Substitutions in a nanobody directed at a Treponema phagedenis LysR-family regulator

The target was a LysR-family transcriptional regulator from Treponema phagedenis, possibly a single domain of it. The site was a mostly helical surface with adjoining loops, carrying both charged and nonpolar side chains.

Target sequence: MKNKFNHYIKITLVNENKFFGPGVYDLLTLIKKEGAIKTAAQKMGLSYSKALKMIGNMEKELGSKIVDRKSGGITGGESTLTEYAEQFLENYKKFEEEVKSYSEKIFNKYF

Starting nanobody (VHH) sequence: QVQLVESGGGSVQAGGSLRLSCAASGVTSSINSMGWFRQAPGKQREFVAAISIRNGNTYYADSVKGRFTITRDNAKNTMYLQMDSLKPEDTAVYYCNALARLSPGDIEDYWGQGTQVTVSS

Predicted complex (target, then binder):
Amino acid sequence: MKNKFNHYIKITLVNENKFFGPGVYDLLTLIKKEGAIKTAAQKMGLSYSKALKMIGNMEKELGSKIVDRKSGGITGGESTLTEYAEQFLENYKKFEEEVKSYSEKIFNKYF
Amino acid sequence: QVQLVESGGGSVQAGGSLRLSCAASGVTSSINSMGWFRQAPGKQREFVAAISIRNGNTYYADSVKGRFTITRDNAKNTMYLQMDSLKPEDTAVYYCNALARLSPGDIEDYWGQGTQVTVSS
């Protein structure tokens, strides 16, 4: 019998504290796309201070810079992801995809 | 994909009110947030207001705080912008924006066609 429900998995990475999950992933992806933390936060419905806190927490837990911020660009402040951050996003994406793929198989086995 | 259709624009005298609507269709369950941007002739598009679908939090540009209110009707997948105490400087094309996550690692923003708001003095 086909069920009327499905399942959802949220993957949160932790060191001493939780520091990365779908929300931070989306923020960084959008920063890369927009070139600005403020615009990314606006589109996500987040305050600028909340976005900075999310980035800062990630940087603290990893001990690595995640966003390079520059002032004085054509649009005012400009932000780009560090090379470390871009690789981190790619690895998280692959990890998430594999986990969710296998989870779907297991979900169908039991439900 | 997500489609957005704005409505409710028009002309009004300063001090008046208008209510904009943005109806979302398609894969609307993937929408994480919705918002409004506006663009006056010869100016860059600027942020007006946004609402997070997940927690309902709202955020406003300083220029519209206390005058504009963003709301959402989840049952109709429609977002509204109530604009009160309108000023001539609010004259612009208003665009609906939605941020959607369609699949793992695939986050996209979508735009409506825009609706003209004109506030005469």
């Amino acid at each position: 019998m086909k069920n009327k429900f499905n399942h959802y998995i949220k993957i949160t990475l932790v060191n001493e504290n939780k520091f990365f999950g779908p929300g931070v992933y989306d923020l960084l992806t959008l920063i890369k796309k927009e070139g600005a933390i403020k615009t990314a936060a606006q589109k996500m419905g987040l305050s600028y201070s909340k976005a900075l806190k999310m980035i800062g927490n990630m940087e603290k837990e990893l001990g690595s810079k995640i966003v390079d911020r520059k002032s004085g660009g054509i649009t005012g402040g400009e932000s780009t992801l560090t090379e470390y951050a871009e690789q981190f996003l790619e690895n998280y994406k692959k990890f998430e995809e594999e986990v969710k793929s296998y989870s779907e198989k297991i979900f169908n086995k039991y439900f | 994909q997500v489609q957005l259709v704005e409505s409710g624009g028009g002309s009004v005298q300063a001090g008046g009110s208008l209510r904009l609507s943005c109806a979302a269709s398609g894969v609307t369950s993937s929408i994480n947030s919705m918002g409004w941007f506006r663009q006056a002739p010869g100016k860059q598009r600027e942020f007006v207001a946004a609402i997070s679908i997940r927690n309902g939090n709202t955020y406003y540009a300083d220029s519209v705080k206390g005058r504009f209110t963003i709301t959402r009707d989840n049952a109709k997948n429609t977002m509204y912008l109530q604009m009160d105490s309108l000023k001539p400087e609010d004259t612009a094309v208003y665009y609906c924006n939605a941020l959607a996550r369609l699949s793992p690692g695939d986050i996209e923003d979508y735009w409506g066609q825009g609706t003209q708001v004109t506030v005469s003095s």

All structures and outcomes reported here were predicted by a model, not measured in experiments. Numbering is sequential along each chain and follows no antibody scheme. Target residues are marked as such, and all others belong to the binder.

In the starting design, framework residues F37 and W111 lay against target K43, which also formed a salt bridge with D109 and a backbone hydrogen bond with S33. Each variant was compared with its parent, the best design at that point.

(1) With G105E in CDR3, predicted binding weakened. The glycine had only grazed target Y25 and E96, and the variant could not be placed reliably on the target. A carboxylate near target E96 may have been repelled, or the loop may have needed glycine's small size and flexibility.

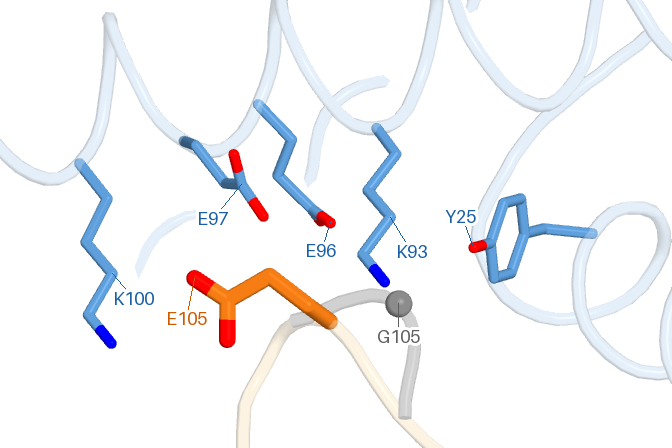
G105E near target Y25, K93 and E96, with the old residue in gray, the new in orange and target residues in blue. Dashes in these pictures mark polar contacts in a single prediction; the text follows the consensus of the predictions, so the two can differ.

(2) With the parent as the baseline, R101Q+G105S greatly lowered predicted affinity. R101, in CDR3, had made marginal contact with target P22 and D26. The variant lost both a positive charge near that aspartate and the loop glycine, and it gave no dependable complex from which to judge either change.

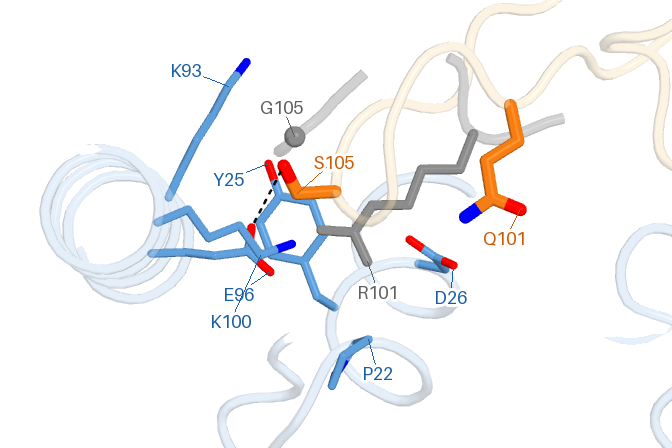
R101Q+G105S with target P22, Y25, D26 and E96.

(3) Relative to the parent, R54Q+Y59H in CDR2 did not appreciably alter the modelled association. Q54 removed a positive charge near target K10 but made no lasting contact. Y59 had rested on target S47, whereas H59 also reached target G45 and L46. These changes brought no net benefit, and the parent was kept.

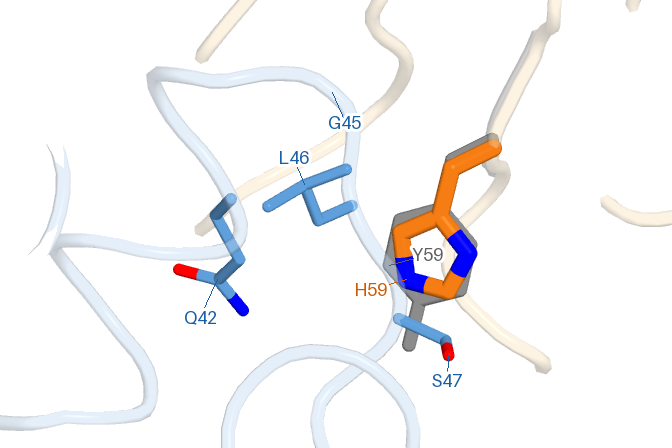
Y59H beside target Q42, G45, L46 and S47.

(4) The predicted grip of the R101F+G105R variant loosened sharply. Two light contacts, near target D26 and Y25, were given bulky replacements, and the binding geometry became uncertain. Since either charge at position 105 had now accompanied a loss, glycine's size or flexibility seemed a likelier explanation than repulsion alone.

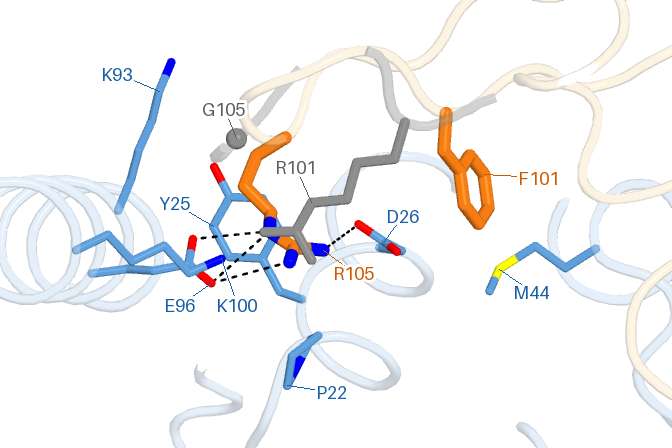
R101F+G105R among target P22, Y25, D26 and E96.

(5) Computed binding after R101V+G105T was much weaker. Both new residues were beta-branched, which could have restricted CDR3 where it skirted target P22, Y25 and D26. No trustworthy placement emerged to test that inference.

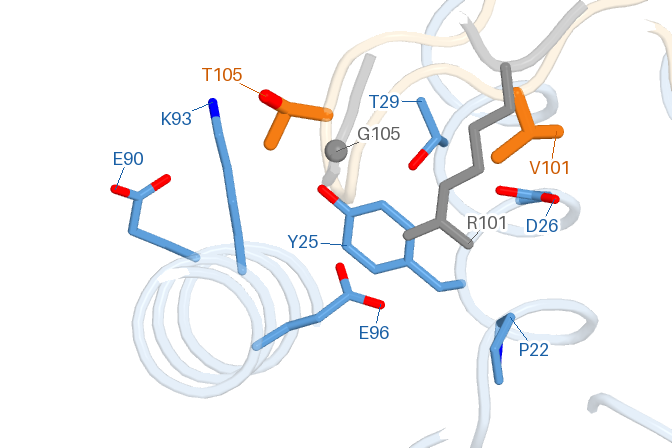
R101V+G105T laid onto the parent's pose, near target P22, Y25, D26 and E96.

(6) With A50S+N97K+E108Q, predicted binding weakened greatly. A50 in CDR2 had lightly touched target Q42 and G45, while N97 and E108 in CDR3 had brushed target K43 and K33, respectively. The variant had no well-defined binding mode. Adding a lysine and removing a carboxylate beside target lysines may have been electrostatically unfavorable.

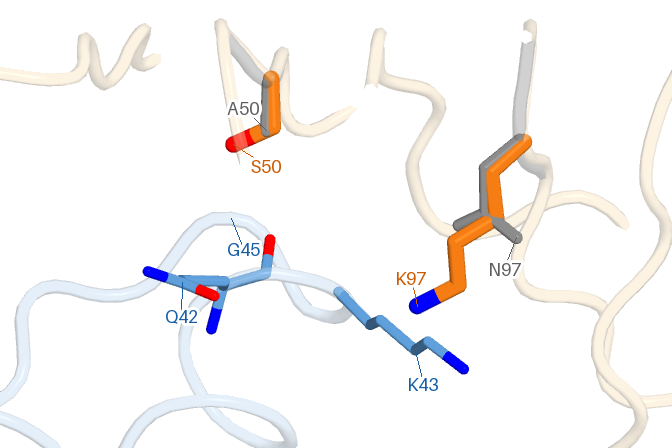
A50S+N97K laid onto the parent's pose, beside target Q42, K43 and G45.

(7) Against the parent baseline, L99G+G105R+D109E in CDR3 lowered predicted affinity steeply. L99 had nestled against target L30 and M44, and D109 had paired with target K43. Glycine would have removed the leucine's nonpolar contact, but the loop glycine was also replaced, and the uncertain complex left the cause unresolved.

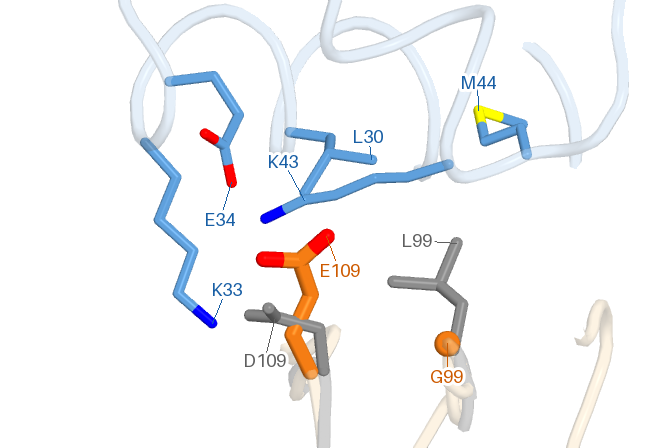
L99G+D109E laid onto the parent's pose, with target L30, K33, K43 and M44.

(8) Relative to the parent, A50N+N97D markedly weakened the modelled association. An aspartate might have been expected to attract nearby target K43, yet no reliable complex formed. Asparagine may have crowded target Q42 and G45, but the parent's faint contacts did not explain the size of the loss.

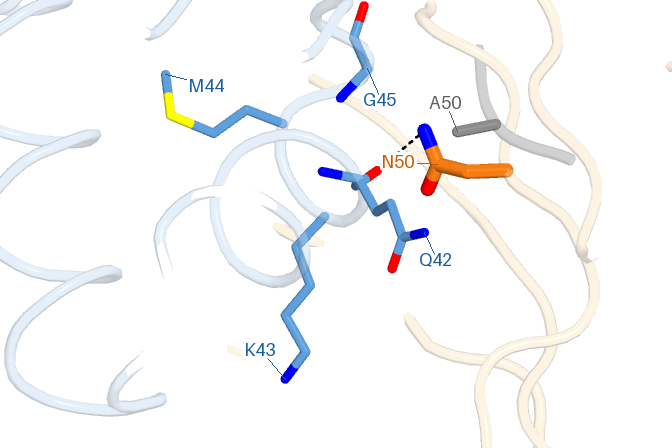
A50N next to target Q42, K43, M44 and G45.

(9) The computed grip of the N32S+Y59D+L99R variant loosened greatly. N32 in CDR1 had skimmed target D26, Y59 had lain against target S47, and L99 against target L30 and M44. The new contacts could not be established. Placing arginine on that nonpolar patch was one plausible cost, and losing the aromatic ring another.

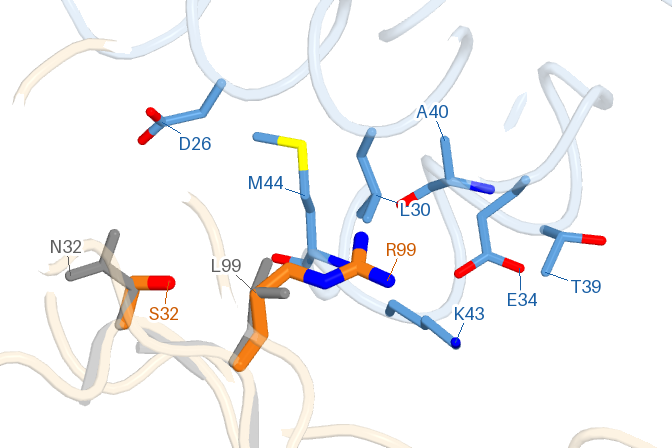
N32S+L99R laid onto the parent's pose, near target D26, L30 and M44.

(10) Predicted binding after R101Y+P104G+I107Y was far weaker. I107 had contacted target D26 and T29, with its backbone hydrogen-bonded to target K33, while P104 had just reached target E96 and K100. Added aromatic bulk and the loss of proline's rigidity may have reshaped CDR3, though the variant's position remained uncertain.

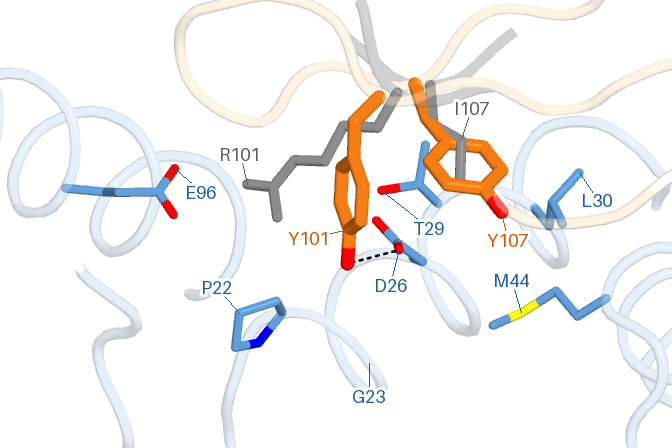
R101Y+I107Y with target P22, D26, T29 and L30.

(11) With L99F alone, predicted binding weakened sharply, and no convincing complex was obtained. Phenylalanine kept the position nonpolar, so hydrophobicity was evidently insufficient. The patch at target L30 and M44 probably suited leucine's size and branched shape better than a rigid ring.

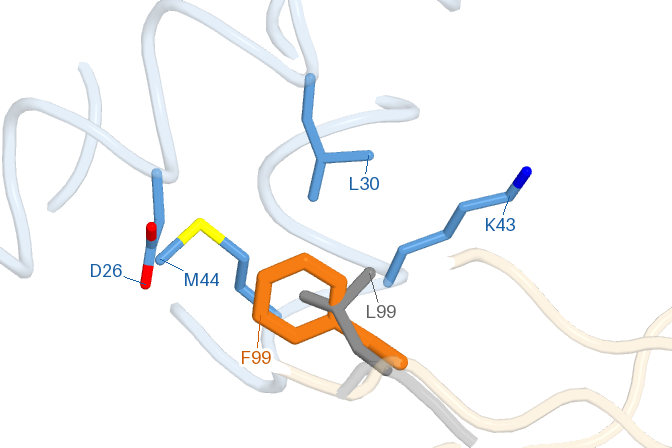
L99F beside target D26, L30, K43 and M44.

(12) Taking the parent as the baseline, L99F+G105S+E108K greatly lowered expected affinity. L99F had already produced a large loss by itself, and the accompanying substitutions did not rescue it. K108 would also have brought a positive charge near target K33, but the bound arrangement was too uncertain to assess this.

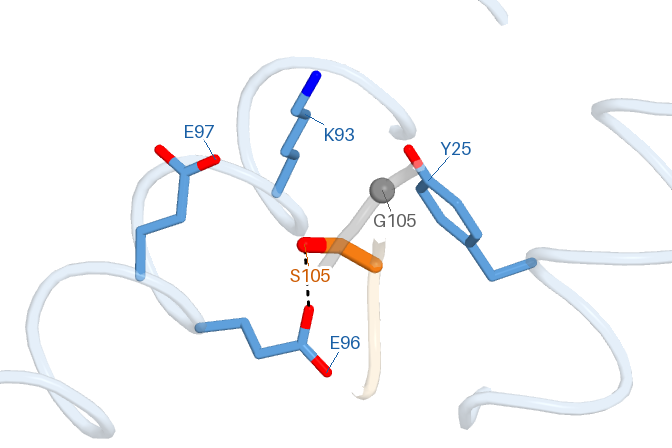
G105S near target Y25, K93, E96 and E97.

(13) Relative to the parent, E108V left the modelled association essentially unaltered. Valine, like glutamate, made only glancing contact with target K33, suggesting that the charge at position 108 contributed little. The starting design remained the parent.

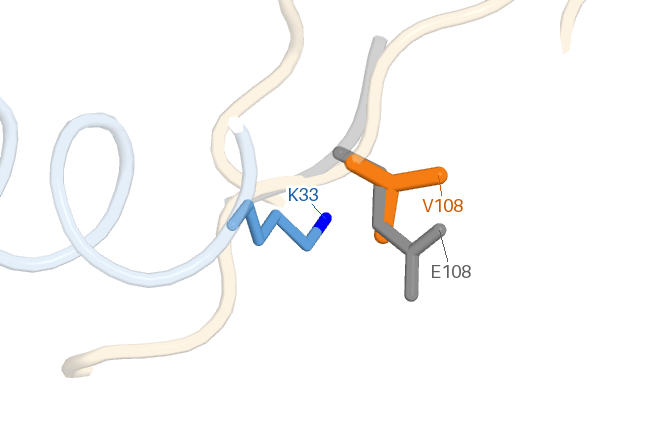
E108V beside target K33.

(14) The predicted grip of the N97H+D109E variant tightened greatly, and it became the parent. H97 lay against target K43, which asparagine had scarcely reached. E109 kept the salt bridge to target K43 and added one to target K33, plausibly through its longer side chain, although it stayed near the like-charged target E34. Elsewhere, R101 gained a hydrogen bond to the backbone of target P22. This variant did not separate the two substitutions' contributions.

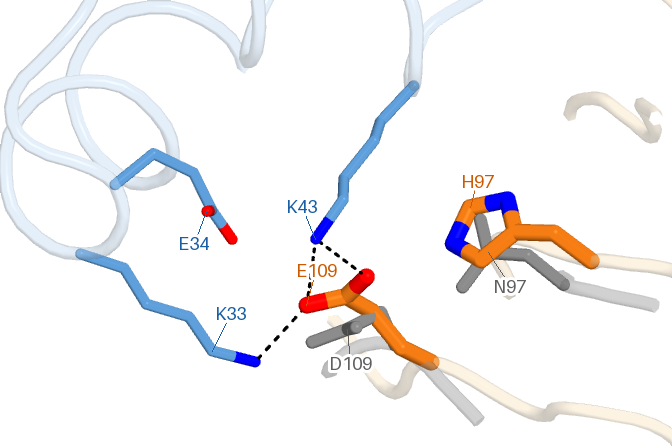
N97H+D109E with target K33, E34 and K43.

(15) Computed binding after H97Q was much weaker, so H97 was retained. Glutamine made only slight contact with target K43, and the hydrogen bond from R101 to target P22 disappeared. Histidine therefore mattered even with E109 present, probably because its flat ring supported the lysine side chain better than an amide did.

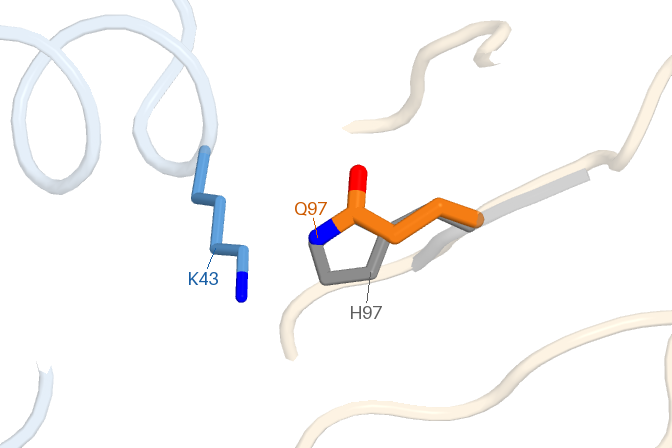
H97Q beside target K43.

(16) With R101I, predicted binding improved, and the substitution was carried forward. Arginine had contacted target P22, hydrogen-bonded to its backbone and formed a salt bridge with target D26. Isoleucine simply rested against target D26. Meanwhile, Y59 gained a hydrogen bond to the backbone of target G45, and R54 no longer sat near target K10. A small shift across the interface may have outweighed the lost polar contacts.

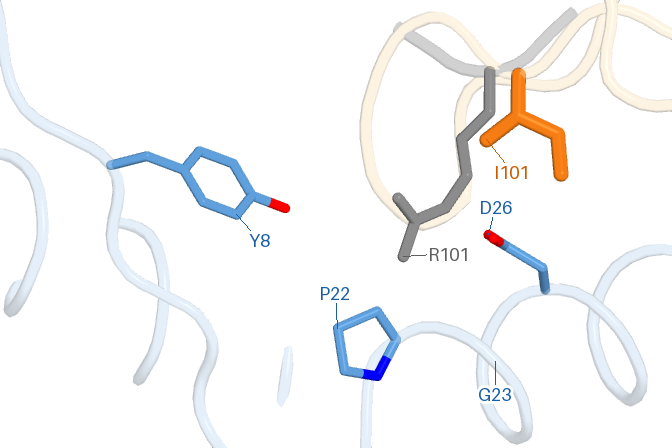
R101I among target Y8, P22, G23 and D26.

(17) With the parent as the baseline, A100V+P104M+E108G raised predicted affinity, and all three substitutions were kept. In this parent, P104 lay against target P22, Y25 and E96. Methionine preserved those contacts, extended to target Y92 and K93, and made a backbone hydrogen bond to target K93. Positions 100 and 108 had no persistent target contact before or after. The longer, flexible M104 was thus the likeliest contributor, but it was not tested alone, and the others could have altered the loop's shape.

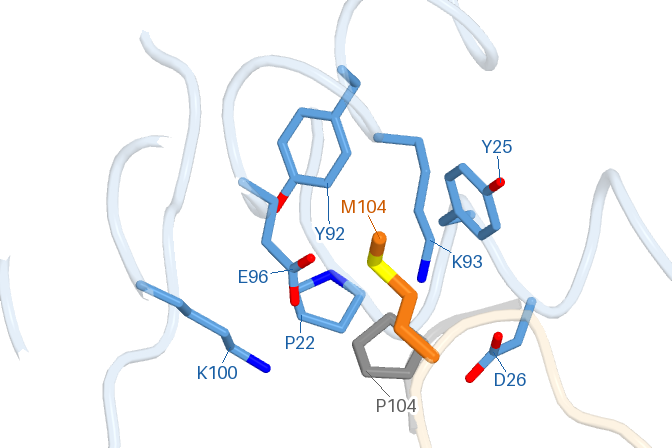
P104M with target P22, Y25, Y92, K93 and E96.

The best design was N97H+A100V+R101I+P104M+E108G+D109E. It was predicted to bind far better than the starting nanobody, and its interface was modelled with confidence.

Final sequence: QVQLVESGGGSVQAGGSLRLSCAASGVTSSINSMGWFRQAPGKQREFVAAISIRNGNTYYADSVKGRFTITRDNAKNTMYLQMDSLKPEDTAVYYCHALVILSMGDIGEYWGQGTQVTVSS

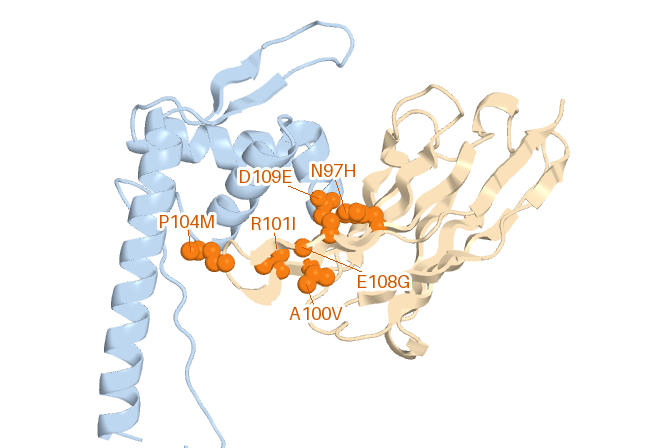
The final complex, with the target in pale blue, the binder in pale orange and side chains that differ from the start as orange spheres.

The predictions favored a binder that surrounded target K43, using F37, a histidine ring at 97, leucine at 99 and a glutamate at 109 long enough to reach target K33 as well. L99 also covered target L30 and M44. S33 and Y59 hydrogen-bonded to the backbone of target K43 and G45, respectively, and F47 lay against target Q42. Along CDR3, the favored side chains were nonpolar: I101 against target D26, I107 against target D26 and T29, and M104 reaching target Y25, Y92 and K93. Glycine was preferred at 105, where its backbone finally hydrogen-bonded to target D26, while position 108 tolerated change.

The predictions argued most directly against phenylalanine at 99, glutamine at 97 and glutamate at 105. Every other variant that replaced L99, G105 or A50, or put lysine or aspartate at 97, also fared worse, although those substitutions were tested only in combination.